A lone tryptophan sits on a helical face of the target, a DnaA-like protein from Hyphomicrobiales, among aspartates, arginines and a few leucines. This face was the site for a designed nanobody.

Target sequence: MNIYSEDDRHRLMLTCCYSAVARHFSHLSLEDIIDPPNDLLDAALARQCALTMMRDYFDVPARRIAKITDRNVGRIKQTMWKVNLRRDCTVFDRAYHKMGLRALALYGQAYGKAEAEAA

Starting nanobody: QVQLQESGGGLVQPGGSLRLSCAASGFDVGYYYMGWVRQAPGEGREWVSAISIVPGRTYYADSVKGRFTIARDNVKNTLYLLMDSLKSDDTAVYYCARGIYGPPGDDAGSFYWGQGTQVTVSS

Folding the sequences together gives this model.
Amino acid sequence: MNIYSEDDRHRLMLTCCYSAVARHFSHLSLEDIIDPPNDLLDAALARQCALTMMRDYFDVPARRIAKITDRNVGRIKQTMWKVNLRRDCTVFDRAYHKMGLRALALYGQAYGKAEAEAA
Amino acid sequence: QVQLQESGGGLVQPGGSLRLSCAASGFDVGYYYMGWVRQAPGEGREWVSAISIVPGRTYYADSVKGRFTIARDNVKNTLYLLMDSLKSDDTAVYYCARGIYGPPGDDAGSFYWGQGTQVTVSS
Repeated sequence: MNIYSEDDRHRLMLTCCYSAVARHFSHLSLEDIIDPPNDLLDAALARQCALTMMRDYFDVPARRIAKITDRNVGRIKQTMWKVNLRRDCTVFDRAYHKMGLRALALYGQAYGKAEAEAA
Repeated sequence: QVQLQESGGGLVQPGGSLRLSCAASGFDVGYYYMGWVRQAPGEGREWVSAISIVPGRTYYADSVKGRFTIARDNVKNTLYLLMDSLKSDDTAVYYCARGIYGPPGDDAGSFYWGQGTQVTVSS
């Protein structure tokens, strides 16, 4: 991981988001969260959470999320919209926030290790 | 249920100061991007400021940089906008919003806005 590359930092952030949601959706494989089968609706939700957490917890703009995931920016915005609607449910909202805090902690650990190795 | 209630607006002279408050209920302000937008008569809504979930990350429109300060008090569950050096161009209804992201011109995913508070800078 090149800590001086914006794309590498954003990809690491996304990896941490996927890992955080995978812990919460523990019945799902990481592979299914990253690339959900059509019929696996909770894997799709887990991916939507991970993508939205990039904006909410890492301040990565939707167009950058779209670029690093090779997706249309309009679809990223729709994803963020859907997740934010679900956050009106208190149980989901609390889980989402816990996942976001975990993603931040995972990134801090990984970035700190990479920074020490680059020095 | 989500509610946002703005207060602290009023009539001030150019160069004056105001502090706007936004009392939130039904959610924790520390869990969301929060922000302020404003709307002058006959105009569209203009993004003013945002504060990230991550402490210390605040964002401002170029038109208000150096004059306005956004702050959040998680204990009181309240968002603030401290406005200094007010100009006639700052006259608007100011809305507190949940889900207002910061720059660069990012899309607001906000579904919740308050009723607004009027700020009038007479000149």

Structures and binding effects alike were computed, not measured. Numbering is sequential along each chain, and residues belong to the nanobody unless marked as the target's.

In the starting model, CDR1 lay against target R87, D93 and H97. CDR2 touched target D56, Y57 and L104, while Y33, S52, R57 and Y59 converged on target D59. CDR3 reached from target R55 across to target W81 and D88.

## Candidate 1

For the I53P, Y59L, Y101L and F111E variant, expected binding was far weaker than that of the current lead, the starting design. Y59 and Y101 had hydrogen-bonded to target D59 and D56 respectively, which leucine side chains cannot do. I53 had rested against target D56 and Y57, and F111 against target W81 and L85, an unfriendly patch for glutamate. No reliable pose emerged, and any of these substitutions could have been responsible.

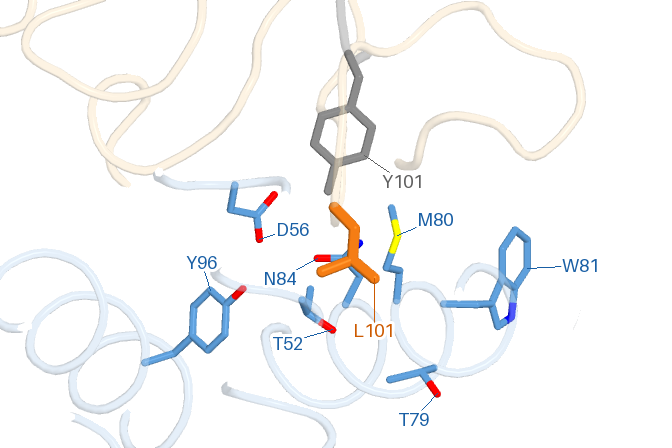
Y101L is laid onto the earlier pose near target D56, M80 and W81, with the old side chain gray, the new one orange and target residues blue. Each close-up shows one of several predicted models, with close polar atoms joined by dashes; the text follows the consensus of the predictions, so the two can differ.

## Candidate 2

I53L, Y101G, G102S and F111A were together predicted to be strongly affinity-reducing. Glycine and alanine removed the rings that had covered target R55, M80, W81 and L85, and the nanobody could no longer be placed with confidence. Lost aromatic packing seemed a likely cause, though reshaping I53 or stiffening G102, which grazed target R55, may have contributed.

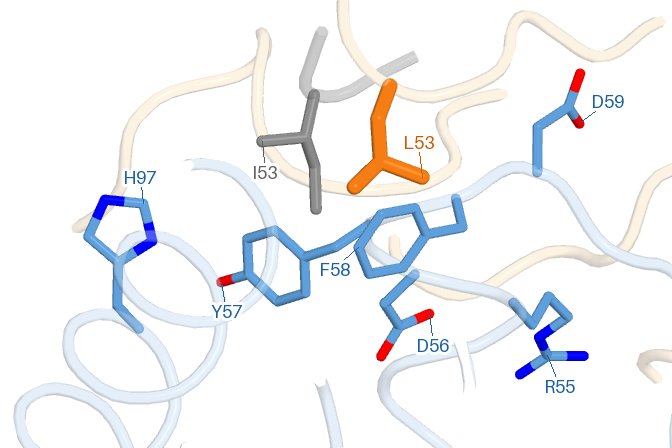
I53L is shown with target D56, Y57 and H97.

## Candidate 3

Y31L with S52R was predicted to come out far behind the current lead if tested. Y31 had leaned on target H97 and made a backbone hydrogen bond with target R87, while S52 bonded to target D59. Arginine might seem a natural partner for that aspartate, but it may not have fitted where serine did. Without a dependable pose, crowding could not be separated from loss of the ring.

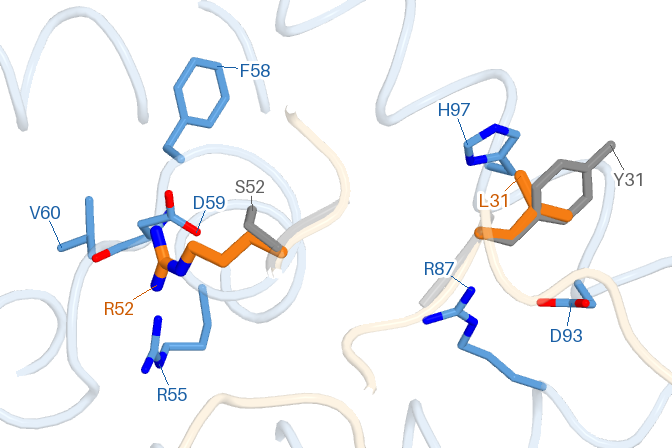
Y31L and S52R are overlaid on the earlier pose beside target D59, R87 and H97.

## Candidate 4

For G30D, Y31G, Y32F and Y59N, the predicted outcome was a large loss of affinity. Phenylalanine lacked the hydroxyl that Y32 could offer target D93, glycine left nothing to cover target H97, and asparagine shortened the reach toward target D59. G30D also added an acid near an aspartate-rich surface. All were plausible costs, but the variant's placement was too uncertain to say more.

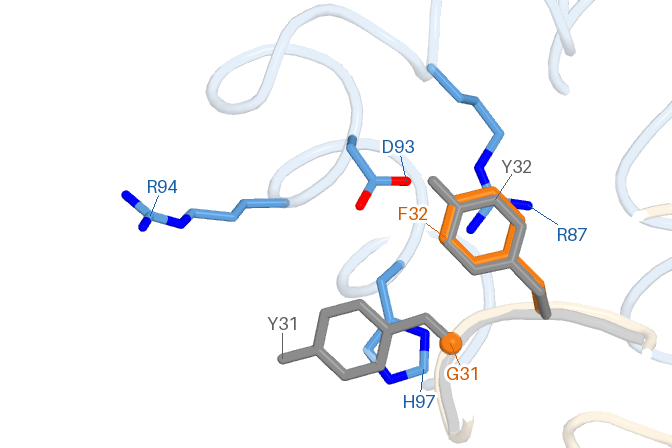
Y32F and Y31G appear with target R87, D93 and H97.

## Candidate 5

With Y33E and R98Y, modelled binding deteriorated sharply. Y33 had hydrogen-bonded to target D59, and R98 had formed a salt bridge with target D88. The pair brought a negative charge toward one aspartate and withdrew a positive charge from the other, which may be why no convincing complex was found.

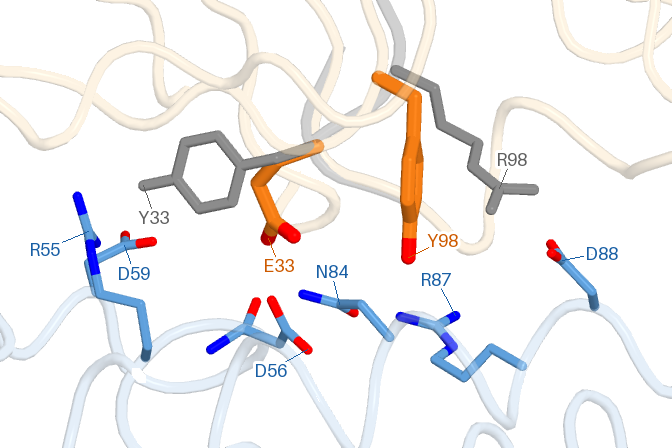
Y33E and R98Y are placed on the earlier pose near target D56, D59 and D88.

## Candidate 6

For the Y112H variant, binding was expected to be stronger than the current lead's. At the end of CDR3, tyrosine had both pressed against target D88 and hydrogen-bonded to it. Histidine kept the bond with less packing. A compact polar ring perhaps suited the carboxylate better, although the contacts alone did not explain the gain. Y112H was carried forward.

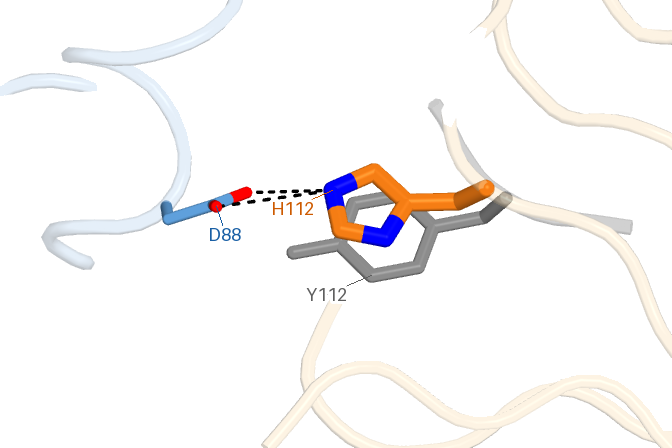
Y112H is shown beside target D88.

## Candidate 7

I53V with A108G was computed to be strongly affinity-reducing. Valine still touched target Y57 but no longer reached target D56, and glycine gave up alanine's contact with target M80. Elsewhere, Y32 lost its bond to the backbone of target R87, Y33 came away from target D56, and V54 from target L104. That suggested a wider loosening, which could not be assigned to either substitution.

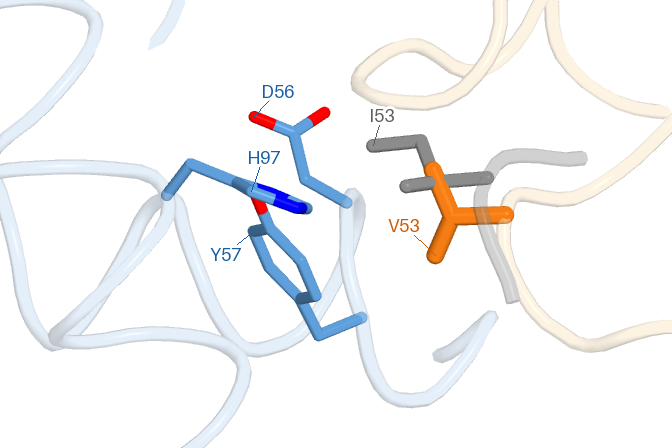
I53V appears among target D56, Y57 and H97.

## Candidate 8

I53M with Y101N was expected to finish far behind the current lead in a test. Y101 had lain across target R55, D56 and M80 while hydrogen-bonding to the aspartate. Asparagine was probably too short to do both jobs, and flexible methionine replaced a branched side chain against target D56 and Y57. No trustworthy pose was available to distinguish these effects.

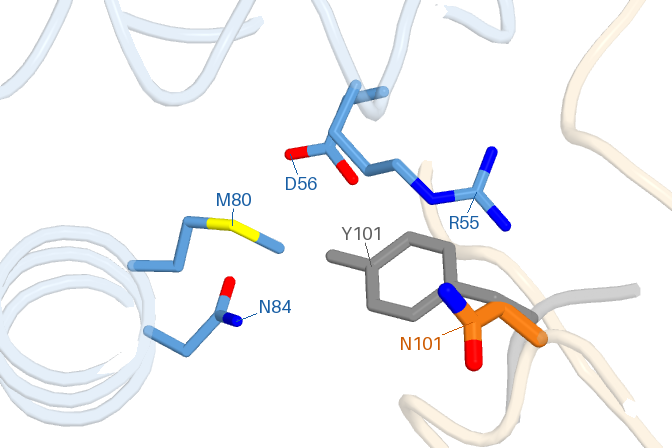
Y101N is superimposed on the earlier pose with target R55, D56 and M80.

## Candidate 9

For Y33E alone, the prediction was a large loss of affinity. Tyrosine had sat against target D56 and bonded to target D59, whereas the glutamate variant had no well-defined placement. Here the substitution was isolated, and the simplest inference was repulsion between the new carboxylate and those two aspartates. It could have been enough to sink candidate 5 as well.

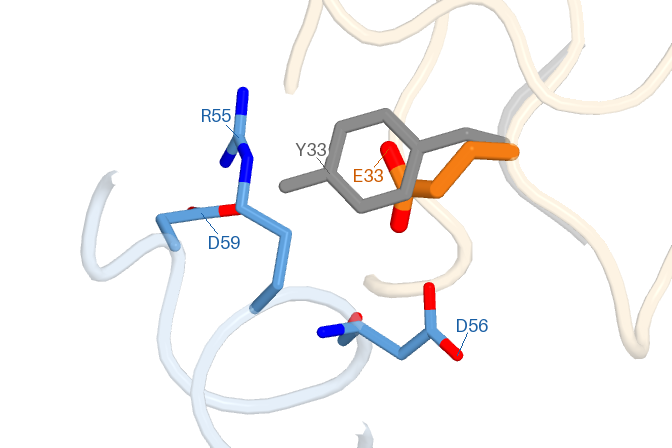
Y33E is laid onto the earlier pose beside target R55, D56 and D59.

## Candidate 10

With Y32H and A108T, predicted binding improved. Histidine preserved the packing against target R87 and the hydrogen bond to target D93, though not tyrosine's bond to the arginine's backbone. Threonine lost the contact with target M80 and found no steady replacement in this model. The smaller ring thus covered most of tyrosine's role, but the contacts offered no clear reason for a gain. Both substitutions joined Y112H in the current lead.

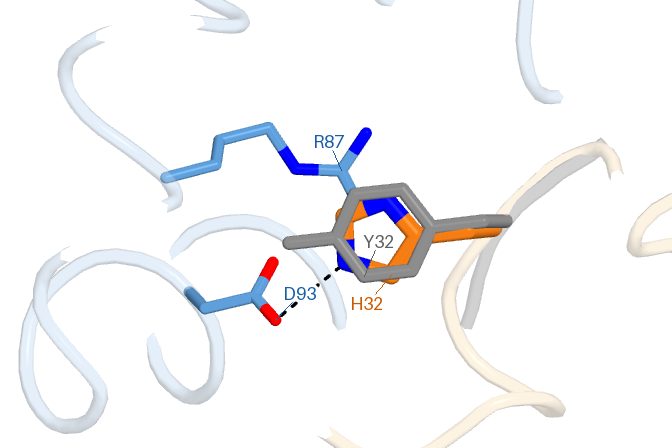
Y32H is shown with target R87 and D93.

## Candidate 11

For F27Y, S52I, V54Y and G109L, expected binding was far weaker than the current lead's. V54 had made a hydrophobic contact with target L104, while F27 and S52 only brushed target D93 and D59 respectively, and G109 had no regular partner. Every substitution added bulk, so crowding or altered loop shapes may explain why the complex could not be modelled reliably.

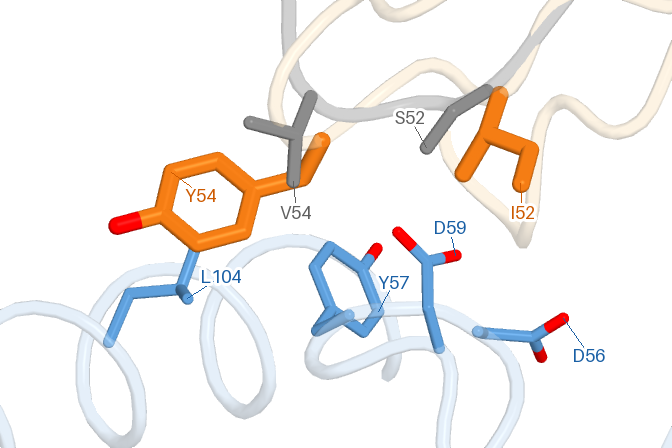
V54Y and S52I are overlaid on the earlier pose near target Y57, D59 and L104.

## Candidate 12

S52W with G102S was predicted to reduce affinity severely. Neither original residue offered much direct contact: S52 skimmed target D59, and G102 had no lasting partner. The variant gave no credible pose. Smallness itself may have mattered, with serine leaving room beside the aspartate and glycine letting CDR3 turn.

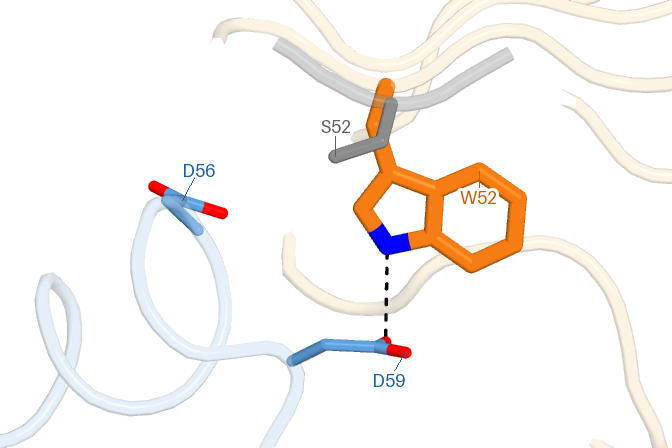
S52W appears next to target D56 and D59.

## Candidate 13

H32Y, I100V, G102Y and D106P were predicted to trail the current lead badly if tested. Proline removed the charge behind D106's salt bridge with target R55, and no secure placement remained. I100 and G102 had lacked steady target contacts, but could have shaped the loop. Since tyrosine at 32 had already fitted against target R87 and D93, the CDR3 substitutions seemed the likelier cause.

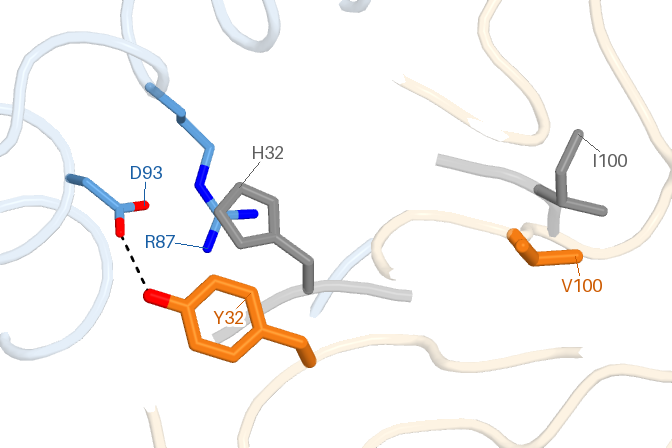
H32Y and I100V are shown with target R87 and D93.

## Candidate 14

For Y33E with S52W, the computed outcome was a large drop in affinity. Glutamate again replaced the tyrosine facing target D56 and D59, now with a bulky indole in place of the nearby serine. The pose was unresolved, consistent with the repulsion inferred earlier, so little could be learned about tryptophan itself.

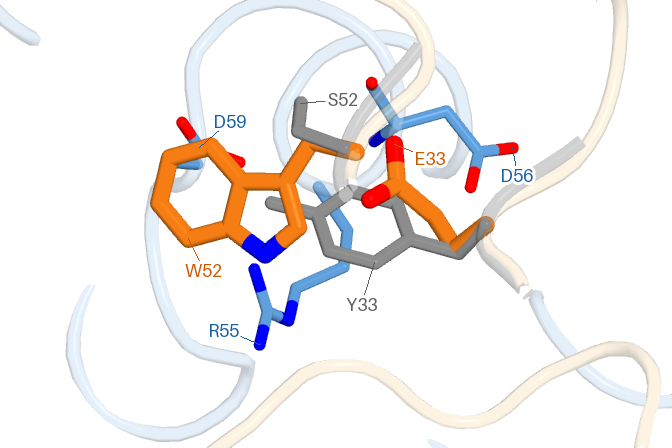
Y33E and S52W are set on the earlier pose by target R55, D56 and D59.

## Candidate 15

With Y33S, I53V, R57T and P104K, modelled binding improved. Serine only grazed target D56 and lost the bond to target D59, while threonine gave up R57's salt bridge to that same residue. Valine kept only target Y57, position 104 still had no steady partner, and Y101 left target M80.

These losses did not explain the gain, though lysine may have offset the charge removed with arginine. They did suggest that Y33E had suffered more from its acid than from the missing ring. I53V, part of a predicted loss in candidate 7, was acceptable in this company. All four substitutions were kept.

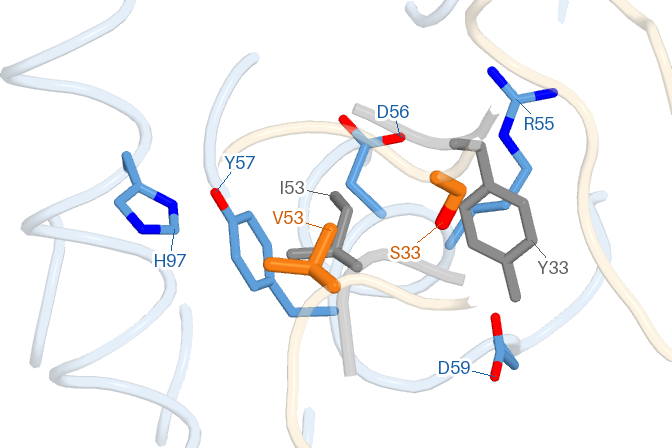
I53V and Y33S appear with target D56, Y57 and D59.

## The final design

Candidate 15 was the best overall, with a confidently modelled interface and predicted binding far better than the start's. It carried Y32H, Y33S, I53V, R57T, P104K, A108T and Y112H.

Final sequence: QVQLQESGGGLVQPGGSLRLSCAASGFDVGYHSMGWVRQAPGEGREWVSAISVVPGTTYYADSVKGRFTIARDNVKNTLYLLMDSLKSDDTAVYYCARGIYGPKGDDTGSFHWGQGTQVTVSS

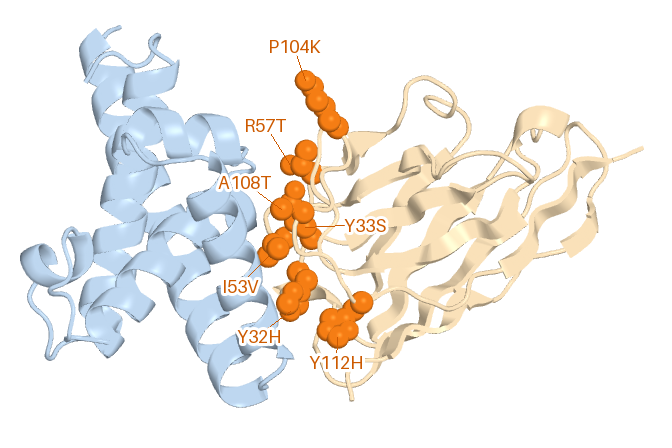
The whole final complex is shown with the target pale blue, the nanobody pale orange and side chains that differ from the start as orange spheres.

The predictions favored hydrogen-bond donors or positive charge opposite the target's aspartates: H32 at target D93, Y59 at target D59, Y101 at target D56, and R98 and H112 at target D88. Histidine at 112 was the only gain traced to a single substitution. An acid had a place where it met a base, as D106 did at target R55. In the final model, T108 also made a backbone hydrogen bond with that arginine and touched target K77.

Around these polar contacts, the favored designs kept aromatic rings, finally with Y31 on target H97, Y101 on target R55 and D56, and F111 on target N84 and L85. Compact branched side chains at 53 and 54 covered target Y57 and L104.

The clearest thing to avoid was glutamate at 33. Less certainly, since these substitutions always came with others, the predictions also disfavored bulk at 52, replacing G102, removing the charge at 98 or 106, and stripping the rings from 31, 59, 101 or 111.